# Mutational analysis of a nanobody against an HTH cro/C1-type protein

A protein surface that mixes charged and nonpolar side chains poses a double problem: a binder must cover the oily patches without leaving the neighbouring charges buried and unpaired. The site considered here, on the HTH cro/C1-type domain-containing protein from Thermoplasmata, is a largely helical surface of this kind.

Target sequence: MTFKTPCEKIVWNLLPAIRRELAISLINKQKLSQKEVAEKLGISEAAVSRYINGKRGGLGILKNEKVKNQIDKSAKKIINGNEEIVIKETCQVCKLLQTNEILIDIA

Starting nanobody (VHH): QVQLQESGGGLVQAGGSLRLSCAASGSTDIIDVSGWYRQAPGKEREFVAGIIGRFFTLYADSVKGRFTISRDNAKNTVYLQMNSLKPEDTAVYYCAVKLDDDNYGFNPGPEYFDYWGQGTQVTVSS

Predicted complex (target, then binder):
């Protein structure tokens, strides 16, 4: 339940971008509705709409192929997972962004 | 158009527990982040705990393992369960919310929150 990571401050800054890309992948590649994405990610349908319509989270983190691949892999796991899987997969994307110096391009 | 009301504060002995509540009213379906801050006399307001969406929780190092933040979306209420209280936890506790807007990123500093409650006093005696 509790999210415990050394990157807690960084997650605050990266979460919108990660949520946006997970939502897009869930809709486009996994064919979920916006309502289903909202349920899976633990956010409102309004938030999903804002992410996918480009109002939120437009950091361009998919410029890196490793991040793009991880987003799609994580979205696939989220379909059949619970809240713990969503947290774990979000943390894995966050760690990948940190270890590949992608944060410099984002900041 | 969000109003926040804290409750549940009071006087408690060291080692005791309190549960704070923050009831939100108004346009609550656009709230993304809810958090708790505290301010002791003569000190800056400091982050205590936050919850992002439904699942993601964050804690200040000084309260990890003792405090738990949670949310009841049906009641539009955020809770802070405070266990193993210490005299240094004495402060006015404020809840705050961040709306889901177009801002990129989130820093848990006070300047990112859109609405604040009036505060509830927690006093922990020796």
């Amino acid at each position: 339940m509790t999210f415990k990571t050394p990157c807690e401050k960084i997650v605050w800054n990266l979460l919108p971008a990660i949520r946006r890309e997970l939502a897009i992948s869930l809709i486009n590649k996994q064919k979920l509705s916006q309502k289903e994405v909202a349920e899976k990610l633990g956010i409102s349908e309004a938030a999903v709409s804002r992410y996918i319509n480009g109002k939120r989270g437009g950091l361009g983190i998919l410029k890196n192929e490793k991040v793009k691949n991880q987003i799609d892999k994580s979205a696939k796991k989220i379909i059949n997972g619970n809240e713990e899987i969503v947290i774990k997969e979000t943390c894995q994307v966050c760690k990948l962004l940190q270890t590949n110096e992608i944060l410099i391009d984002i900041a | 158009q969000v109003q926040l009301q804290e409750s549940g504060g009071g006087l408690v002995q060291a080692g005791g527990s309190l549960r704070l509540s923050c009831a939100a009213s108004g346009s609550t379906d656009i709230i993304d982040v809810s958090g708790w801050y505290r301010q002791a006399p003569g000190k800056e307001r400091e982050f205590v705990a936050g919850i992002i969406g439904r699942f993601f929780t964050l804690y200040a190092d000084s309260v990890k393992g003792r405090f738990t933040i949670s949310r009841d979306n049906a009641k539009n209420t955020v809770y802070l369960q405070m266990n193993s209280l210490k005299p240094e936890d004495t402060a006015v506790y404020y809840c705050a919310v961040k709306l889901d807007d177009d801002n990129y990123g989130f820093n848990p500093g006070p300047e990112y929150f859109d609405y604040w409650g009036q505060g509830t006093q927690v006093t922990v005696s020796s």

All structures and binding outcomes below are predicted by computation, and none is measured. Residues are numbered sequentially along each chain, not by an antibody scheme. Each trial mutates the incumbent, the best binder so far. The first incumbent is the starting nanobody, which cannot be placed reliably on the target.

## Trial 1

Mutating glycine 53 to glutamine in CDR2, with aspartate 102 to glutamate and proline 108 to valine in CDR3, lowers computed binding. Neither the variant nor the starting design has a dependable pose, so contacts cannot explain the decline.

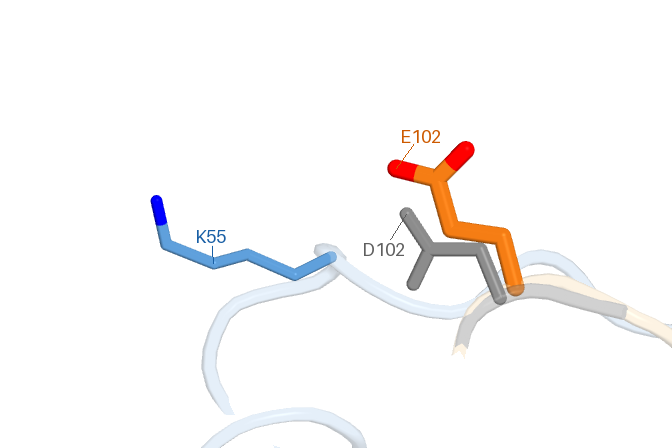
Aspartate 102 to glutamate near target Lys55, with the old side chain gray, the new one orange and the target blue. Throughout, dashed lines are the polar contacts of just the one model drawn; a bond that most other predictions lack is treated as absent in the text.

## Trial 2

Phenylalanine 56 to leucine and leucine 58 to methionine in CDR2, plus tyrosine 104 to leucine in CDR3, rank lower than the start. Two aromatic rings are removed, but the placement is still too uncertain to show whether that matters.

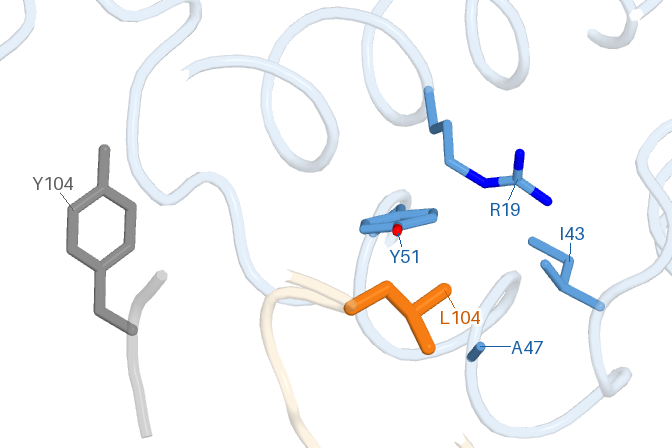
Tyrosine 104 to leucine near target Arg19, Ile43, Ala47 and Tyr51, with the old binder laid onto the new pose.

## Trial 3

With the single CDR2 mutation isoleucine 52 to alanine, computed binding goes up, and the variant becomes the incumbent. A credible pose emerges, in which Ala52 rests against target Trp12. A methyl group probably lets the loop approach the large indole ring where the branched isoleucine gets in the way.

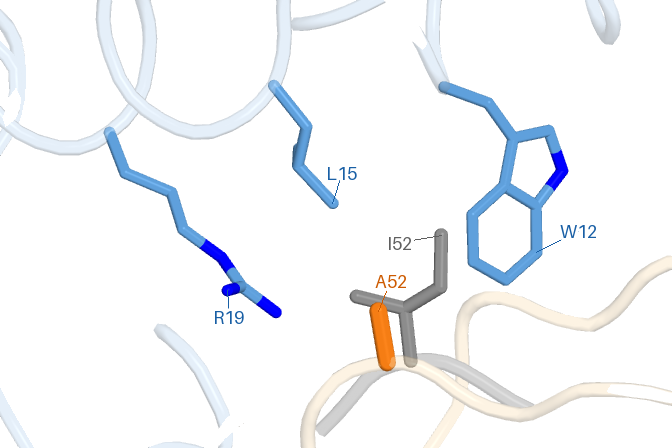
Isoleucine 52 to alanine beside target Trp12, Leu15 and Arg19.

## Trial 4

Aspartate 32 to leucine in CDR1 and leucine 58 to valine in CDR2 together score below the incumbent. Beforehand, Asp32 forms a salt bridge with target Arg19, and Leu58 lies against target Phe3 and Trp12. The variant has no reliable placement. Leucine cannot pair with a positive charge and valine has a shorter reach, so either mutation could be responsible.

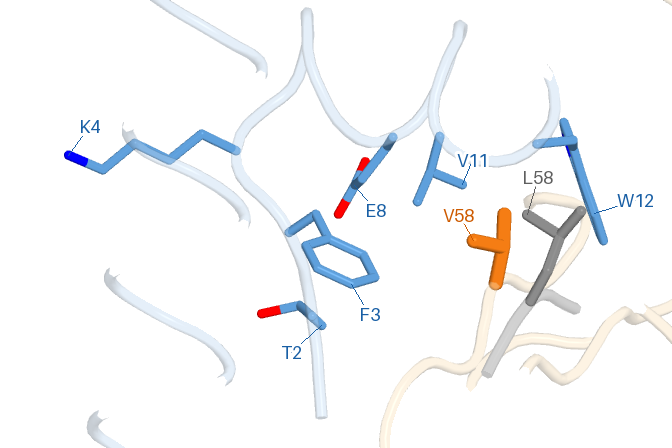
Leucine 58 to valine among target residues including Phe3, Glu8, Val11 and Trp12.

## Trial 5

Reverting alanine 52 to isoleucine while mutating asparagine 103 to methionine in CDR3 sends computed binding down. The pose, with its contact between Ala52 and target Trp12, becomes uncertain again. Asn103 has no lasting partner to lose, so the restored bulk at position 52 is the likelier cause, in line with trial 3.

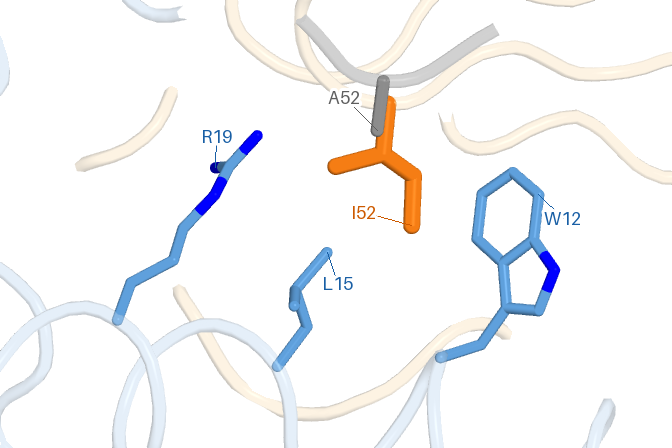
Alanine 52 to isoleucine beside target Trp12, Leu15 and Arg19.

## Trial 6

Glycine 50 to phenylalanine and tyrosine 59 to phenylalanine in CDR2, with aspartate 101 to isoleucine in CDR3, leave the ranking about level, and the incumbent stays. Phe50 leans on target Trp12, which the glycine only grazes. Position 59 loses a faint contact with target Thr2, and Ile101 brushes target Pro16 in addition to Arg56. The pose shifts, and the backbone of binder Asp100 loses its hydrogen bond to target Arg50, so gains and losses may cancel.

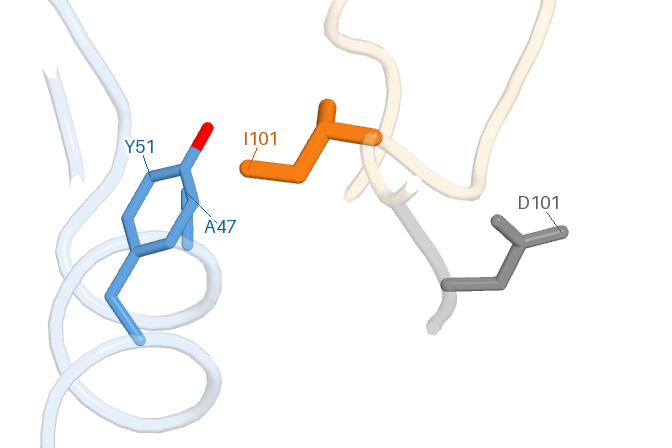
Aspartate 101 to isoleucine near target Ala47 and Tyr51, with the old binder laid onto the new pose.

## Trial 7

The modelled interface improves with phenylalanine 55 to leucine in CDR2 and, in CDR3, aspartate 100 to valine and tyrosine 104 to aspartate. All three are carried forward.

Leu55 keeps the ring's contacts with target Gly42, Glu83, Val86 and Ile87, dropping only Leu41. Val100 gives up a salt bridge and a backbone hydrogen bond to target Arg50, but still lies along that residue and adds target Ala47. Asp104 trades packing against target Ala17 and Leu59 for a hydrogen bond to the backbone of target Gly58. The salt bridge appears dispensable, although no single mutation can be credited.

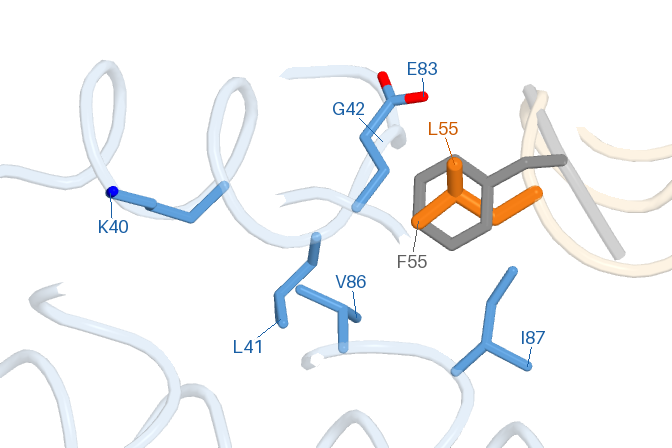
Phenylalanine 55 to leucine near target Leu41, Gly42, Glu83, Val86 and Ile87.

## Trial 8

Aspartate 32 to glutamine in CDR1, with isoleucine 51 to threonine and arginine 54 to alanine in CDR2, ranks far lower. In the incumbent, Arg54 pairs with target Glu83, hydrogen-bonds to the backbone of target Glu39, and sits against target Gly42 with a bond between their backbones. Asp32 pairs with target Arg19, whereas Ile51 only skims target Trp12. The variant cannot be placed with confidence, plausibly because both charged partners are gone.

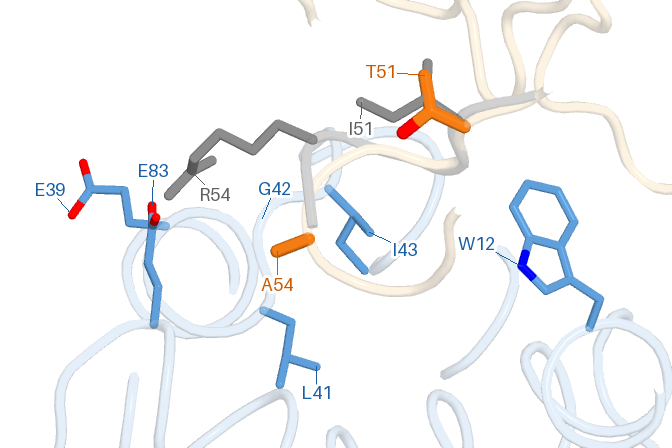
Arginine 54 to alanine and isoleucine 51 to threonine, laid onto the earlier pose, near target Trp12, Glu39, Gly42 and Glu83.

## Trial 9

After glycine 50 to arginine, arginine 54 to phenylalanine and leucine 58 to lysine, all in CDR2, computed binding falls sharply. No trustworthy pose remains. Phenylalanine cannot reproduce the salt bridge from Arg54 to target Glu83. The other mutations bring long, charged chains to where Gly50 grazes target Trp12 and Leu58 lies against target Glu8 and Trp12, which may add to the cost.

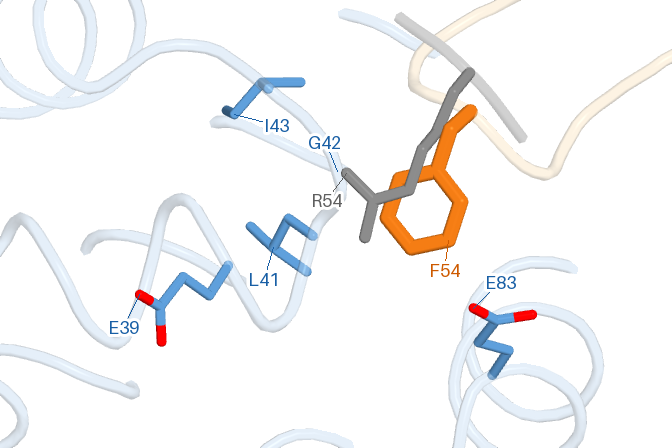
Arginine 54 to phenylalanine near target Glu39, Gly42 and Glu83.

## Trial 10

The CDR2 mutations alanine 52 to phenylalanine, leucine 55 to serine and threonine 57 to tyrosine score far below the incumbent. The variant's placement is unresolved. Ala52 fits against target Trp12 while its backbone bonds to target Arg19, so a ring probably crowds that spot. Serine offers little to target Val86 and Ile87, which Leu55 covers. Thr57 has only a marginal contact with target Trp12, and its part is unclear.

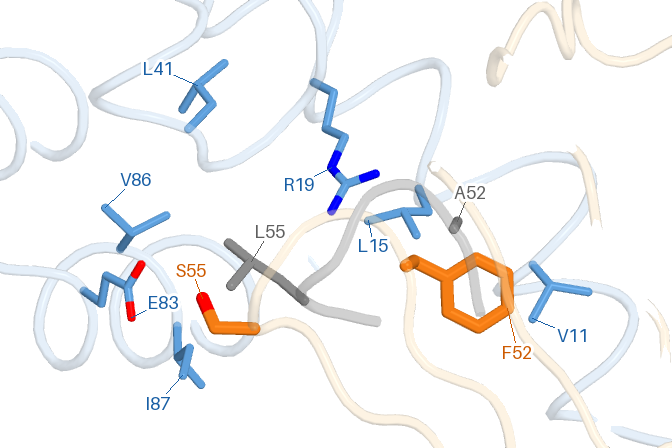
Leucine 55 to serine and alanine 52 to phenylalanine near target Leu15, Arg19, Val86 and Ile87.

## Trial 11

Asparagine 103 to glycine and glycine 105 to phenylalanine, both in CDR3, rank higher and are retained. Asn103 merely brushes target Arg56, whereas the Gly103 backbone hydrogen-bonds to target Arg20. Phe105 meets target Asn13 from a previously unengaged position. Between them, binder Asp104 gains a salt bridge with target Arg20, along with packing and a backbone-to-backbone hydrogen bond at target Ala17. Moving the flexible glycine may allow the whole segment to seat more closely.

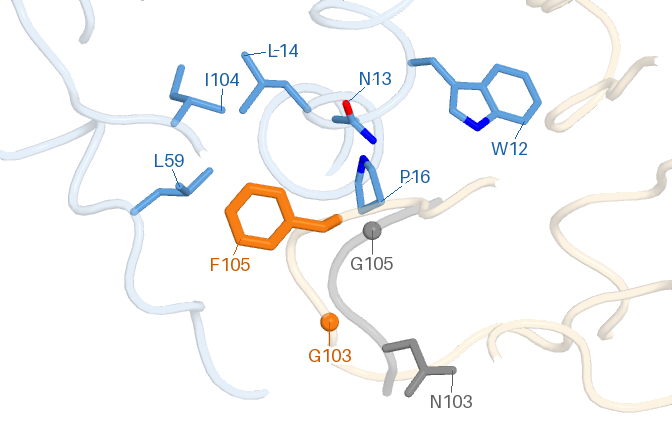
Glycine 105 to phenylalanine and asparagine 103 to glycine near target Asn13, Leu14, Pro16 and Leu59.

## Trial 12

With alanine 52 to glutamate, glycine 53 to aspartate and phenylalanine 56 to asparagine in CDR2, the modelled interface deteriorates severely. The pose is no longer dependable. In the incumbent, Phe56 nests among target Phe3, Leu15, Ile87 and Thr90, a mostly nonpolar patch ill suited to an amide. Ala52 adjoins target Trp12 and Arg19, and Gly53 lightly touches target Arg19, Gly42 and Ile43. Even near an arginine, two carboxylates are probably hard to fit and strip of water.

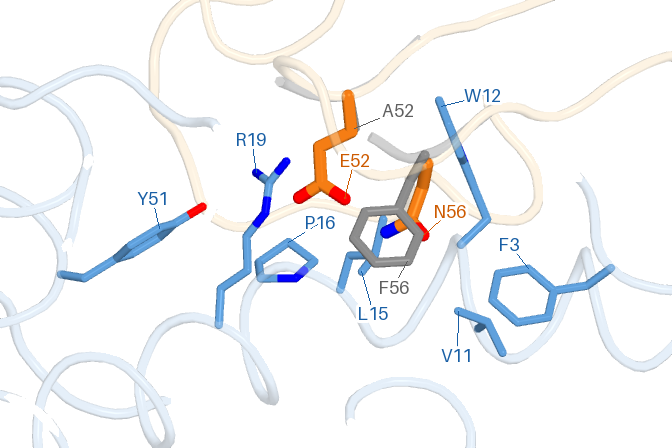
Phenylalanine 56 to asparagine and alanine 52 to glutamate, laid onto the earlier pose, near target Phe3, Trp12, Leu15 and Arg19.

## Trial 13

Arginine 54 to lysine in CDR2, with valine 100 to aspartate and phenylalanine 106 to tyrosine in CDR3, ranks far lower. In the incumbent, Arg54 engages target Glu39, Gly42 and Glu83, Val100 meets target Ala47 and Arg50, and Phe106 lies against target Trp12, Leu15 and Pro16. Lysine keeps the charge but lacks arginine's broad hydrogen-bonding group, and Asp100 reverses part of trial 7. Without a reliable pose for the variant, the three effects cannot be separated.

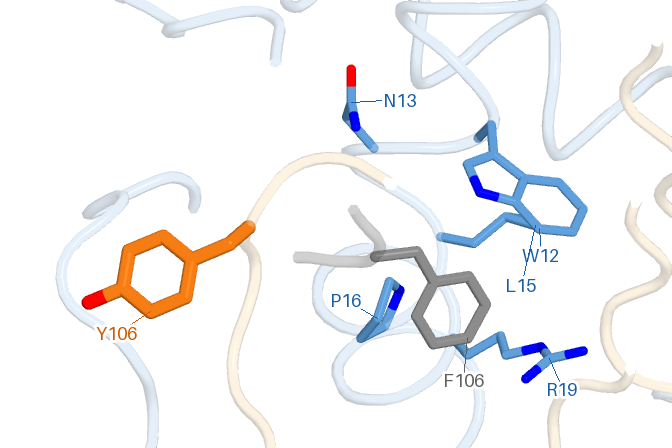
Phenylalanine 106 to tyrosine, laid onto the earlier pose, near target Trp12, Leu15, Pro16 and Arg19.

## Trial 14

Leucine 55 to isoleucine in CDR2, with phenylalanine 106 to tyrosine and asparagine 107 to serine in CDR3, drives computed binding far down. Ile55 holds target Glu83 and Val86 but loses Ile87. Tyr106 leaves target Trp12, Leu15 and Pro16, and the backbone bond to target Asn13 fades to a light touch. Ser107 loses the asparagine's faint contacts.

Binder Ile30 gains target Ala46, but Ala52 loses its bond to target Arg19 and Asp104 parts from target Ala17. Such scattered losses suggest that both loops sit less well.

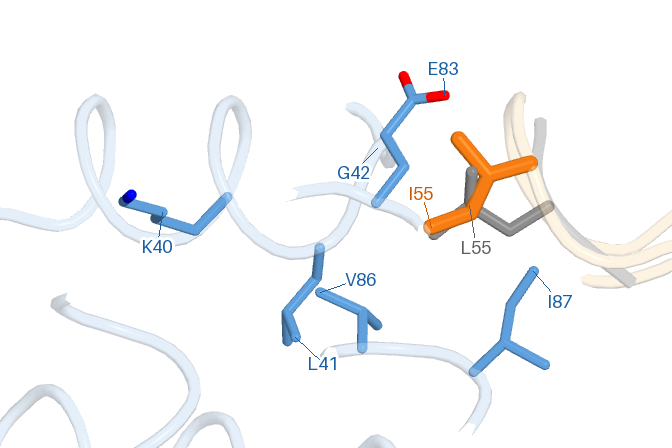
Leucine 55 to isoleucine near target Gly42, Glu83, Val86 and Ile87.

## Trial 15

Arginine 54 to asparagine, made alone, scores far below the incumbent. The binder can no longer be placed reliably. A short, neutral amide cannot form the salt bridge to target Glu83 and probably cannot reach the backbone of target Glu39. Losing this CDR2 arginine could therefore be enough to explain trials 8, 9 and 13.

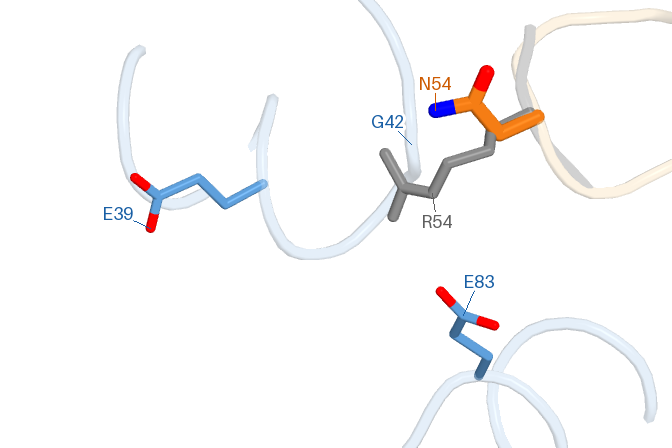
Arginine 54 to asparagine near target Glu39, Gly42 and Glu83.

## Trial 16

Phenylalanine 106 to tyrosine, asparagine 107 to glycine and tyrosine 112 to asparagine, all in CDR3, raise computed binding and enter the incumbent. Tyr106 keeps the packing against target Trp12, Leu15 and Pro16 and the backbone bond with target Asn13, and adds a hydrogen bond to target Arg19. Neither Gly107 nor Asn112 has a steady partner, and binder Asp32 loses a hydrogen bond to target Tyr51.

The new hydroxyl may contribute, but the same tyrosine accompanies large declines in trials 13 and 14, so any benefit seems to depend on the other mutations.

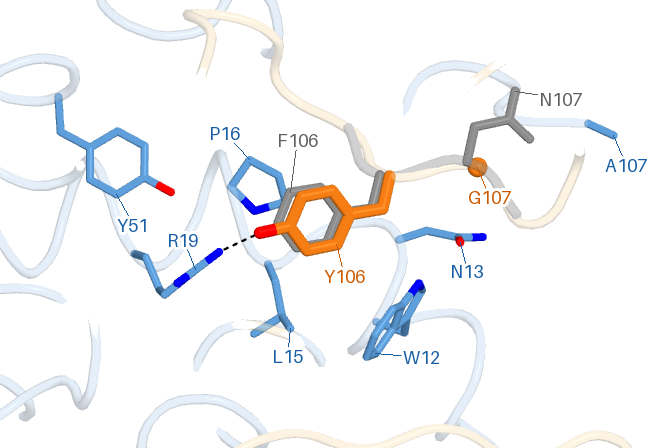
Phenylalanine 106 to tyrosine and asparagine 107 to glycine near target Trp12, Asn13, Leu15, Pro16 and Arg19.

## Trial 17

With phenylalanine 105 to tyrosine and glutamate 111 to serine in CDR3, computed binding is essentially unchanged, and neither mutation is kept. In the incumbent, Phe105 now rests on target Leu14, Leu59 and Ile106, and tyrosine retains all but Leu59. Position 111 has no persistent contact in either form. Either ring seems able to serve this nonpolar patch.

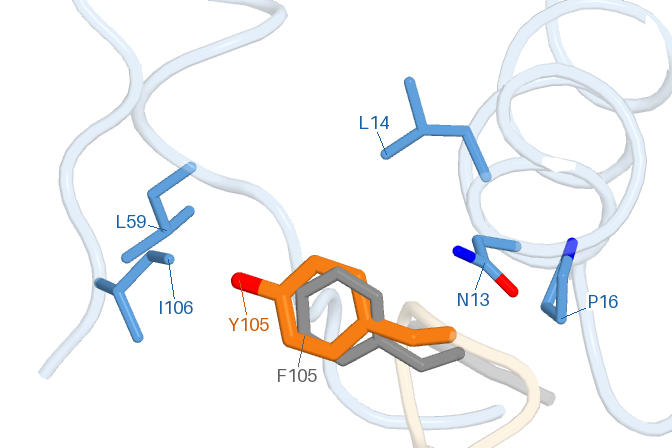
Phenylalanine 105 to tyrosine near target Leu14, Leu59 and Ile106.

## The final design and what the target favors

The best design is that of trial 16. It ranks far higher than the start, and its predicted interface is moderately confident. It carries the new residues Ala52, Leu55, Val100, Gly103, Asp104, Phe105, Tyr106, Gly107 and Asn112.

Final sequence: QVQLQESGGGLVQAGGSLRLSCAASGSTDIIDVSGWYRQAPGKEREFVAGIAGRLFTLYADSVKGRFTISRDNAKNTVYLQMNSLKPEDTAVYYCAVKLVDDGDFYGPGPENFDYWGQGTQVTVSS

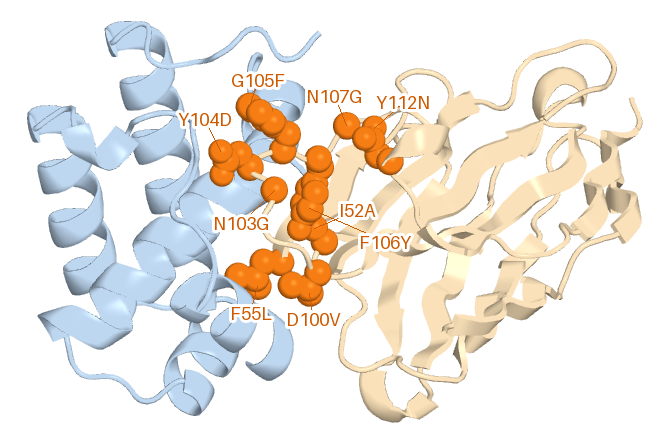
The final complex, with the target pale blue, the binder pale orange and side chains that differ from the start as orange spheres.

The predictions most clearly favor two features of CDR2, each supported by a single mutation: a small residue at position 52 against target Trp12, and arginine at 54 to engage target Glu83 and the backbone at Glu39.

Other preferences rest on grouped mutations and modelled contacts. The models favor nonpolar side chains at binder position 55 against target Val86, at 56 against target Leu15 and Ile87, at 58 against target Trp12, and at 100 against target Ala47 and Arg50. Aspartates at binder positions 32 and 104 pair with target Arg19 and Arg20, respectively. Aromatic rings at binder positions 105 and 106 cover the target helix from Trp12 to Pro16, with nearby glycines perhaps easing the fit.

The predictions disfavor replacing Arg54 or enlarging Ala52. Less certainly, they also argue against removing the charge of Asp32 or putting polar side chains at binder positions 55, 56 and 58.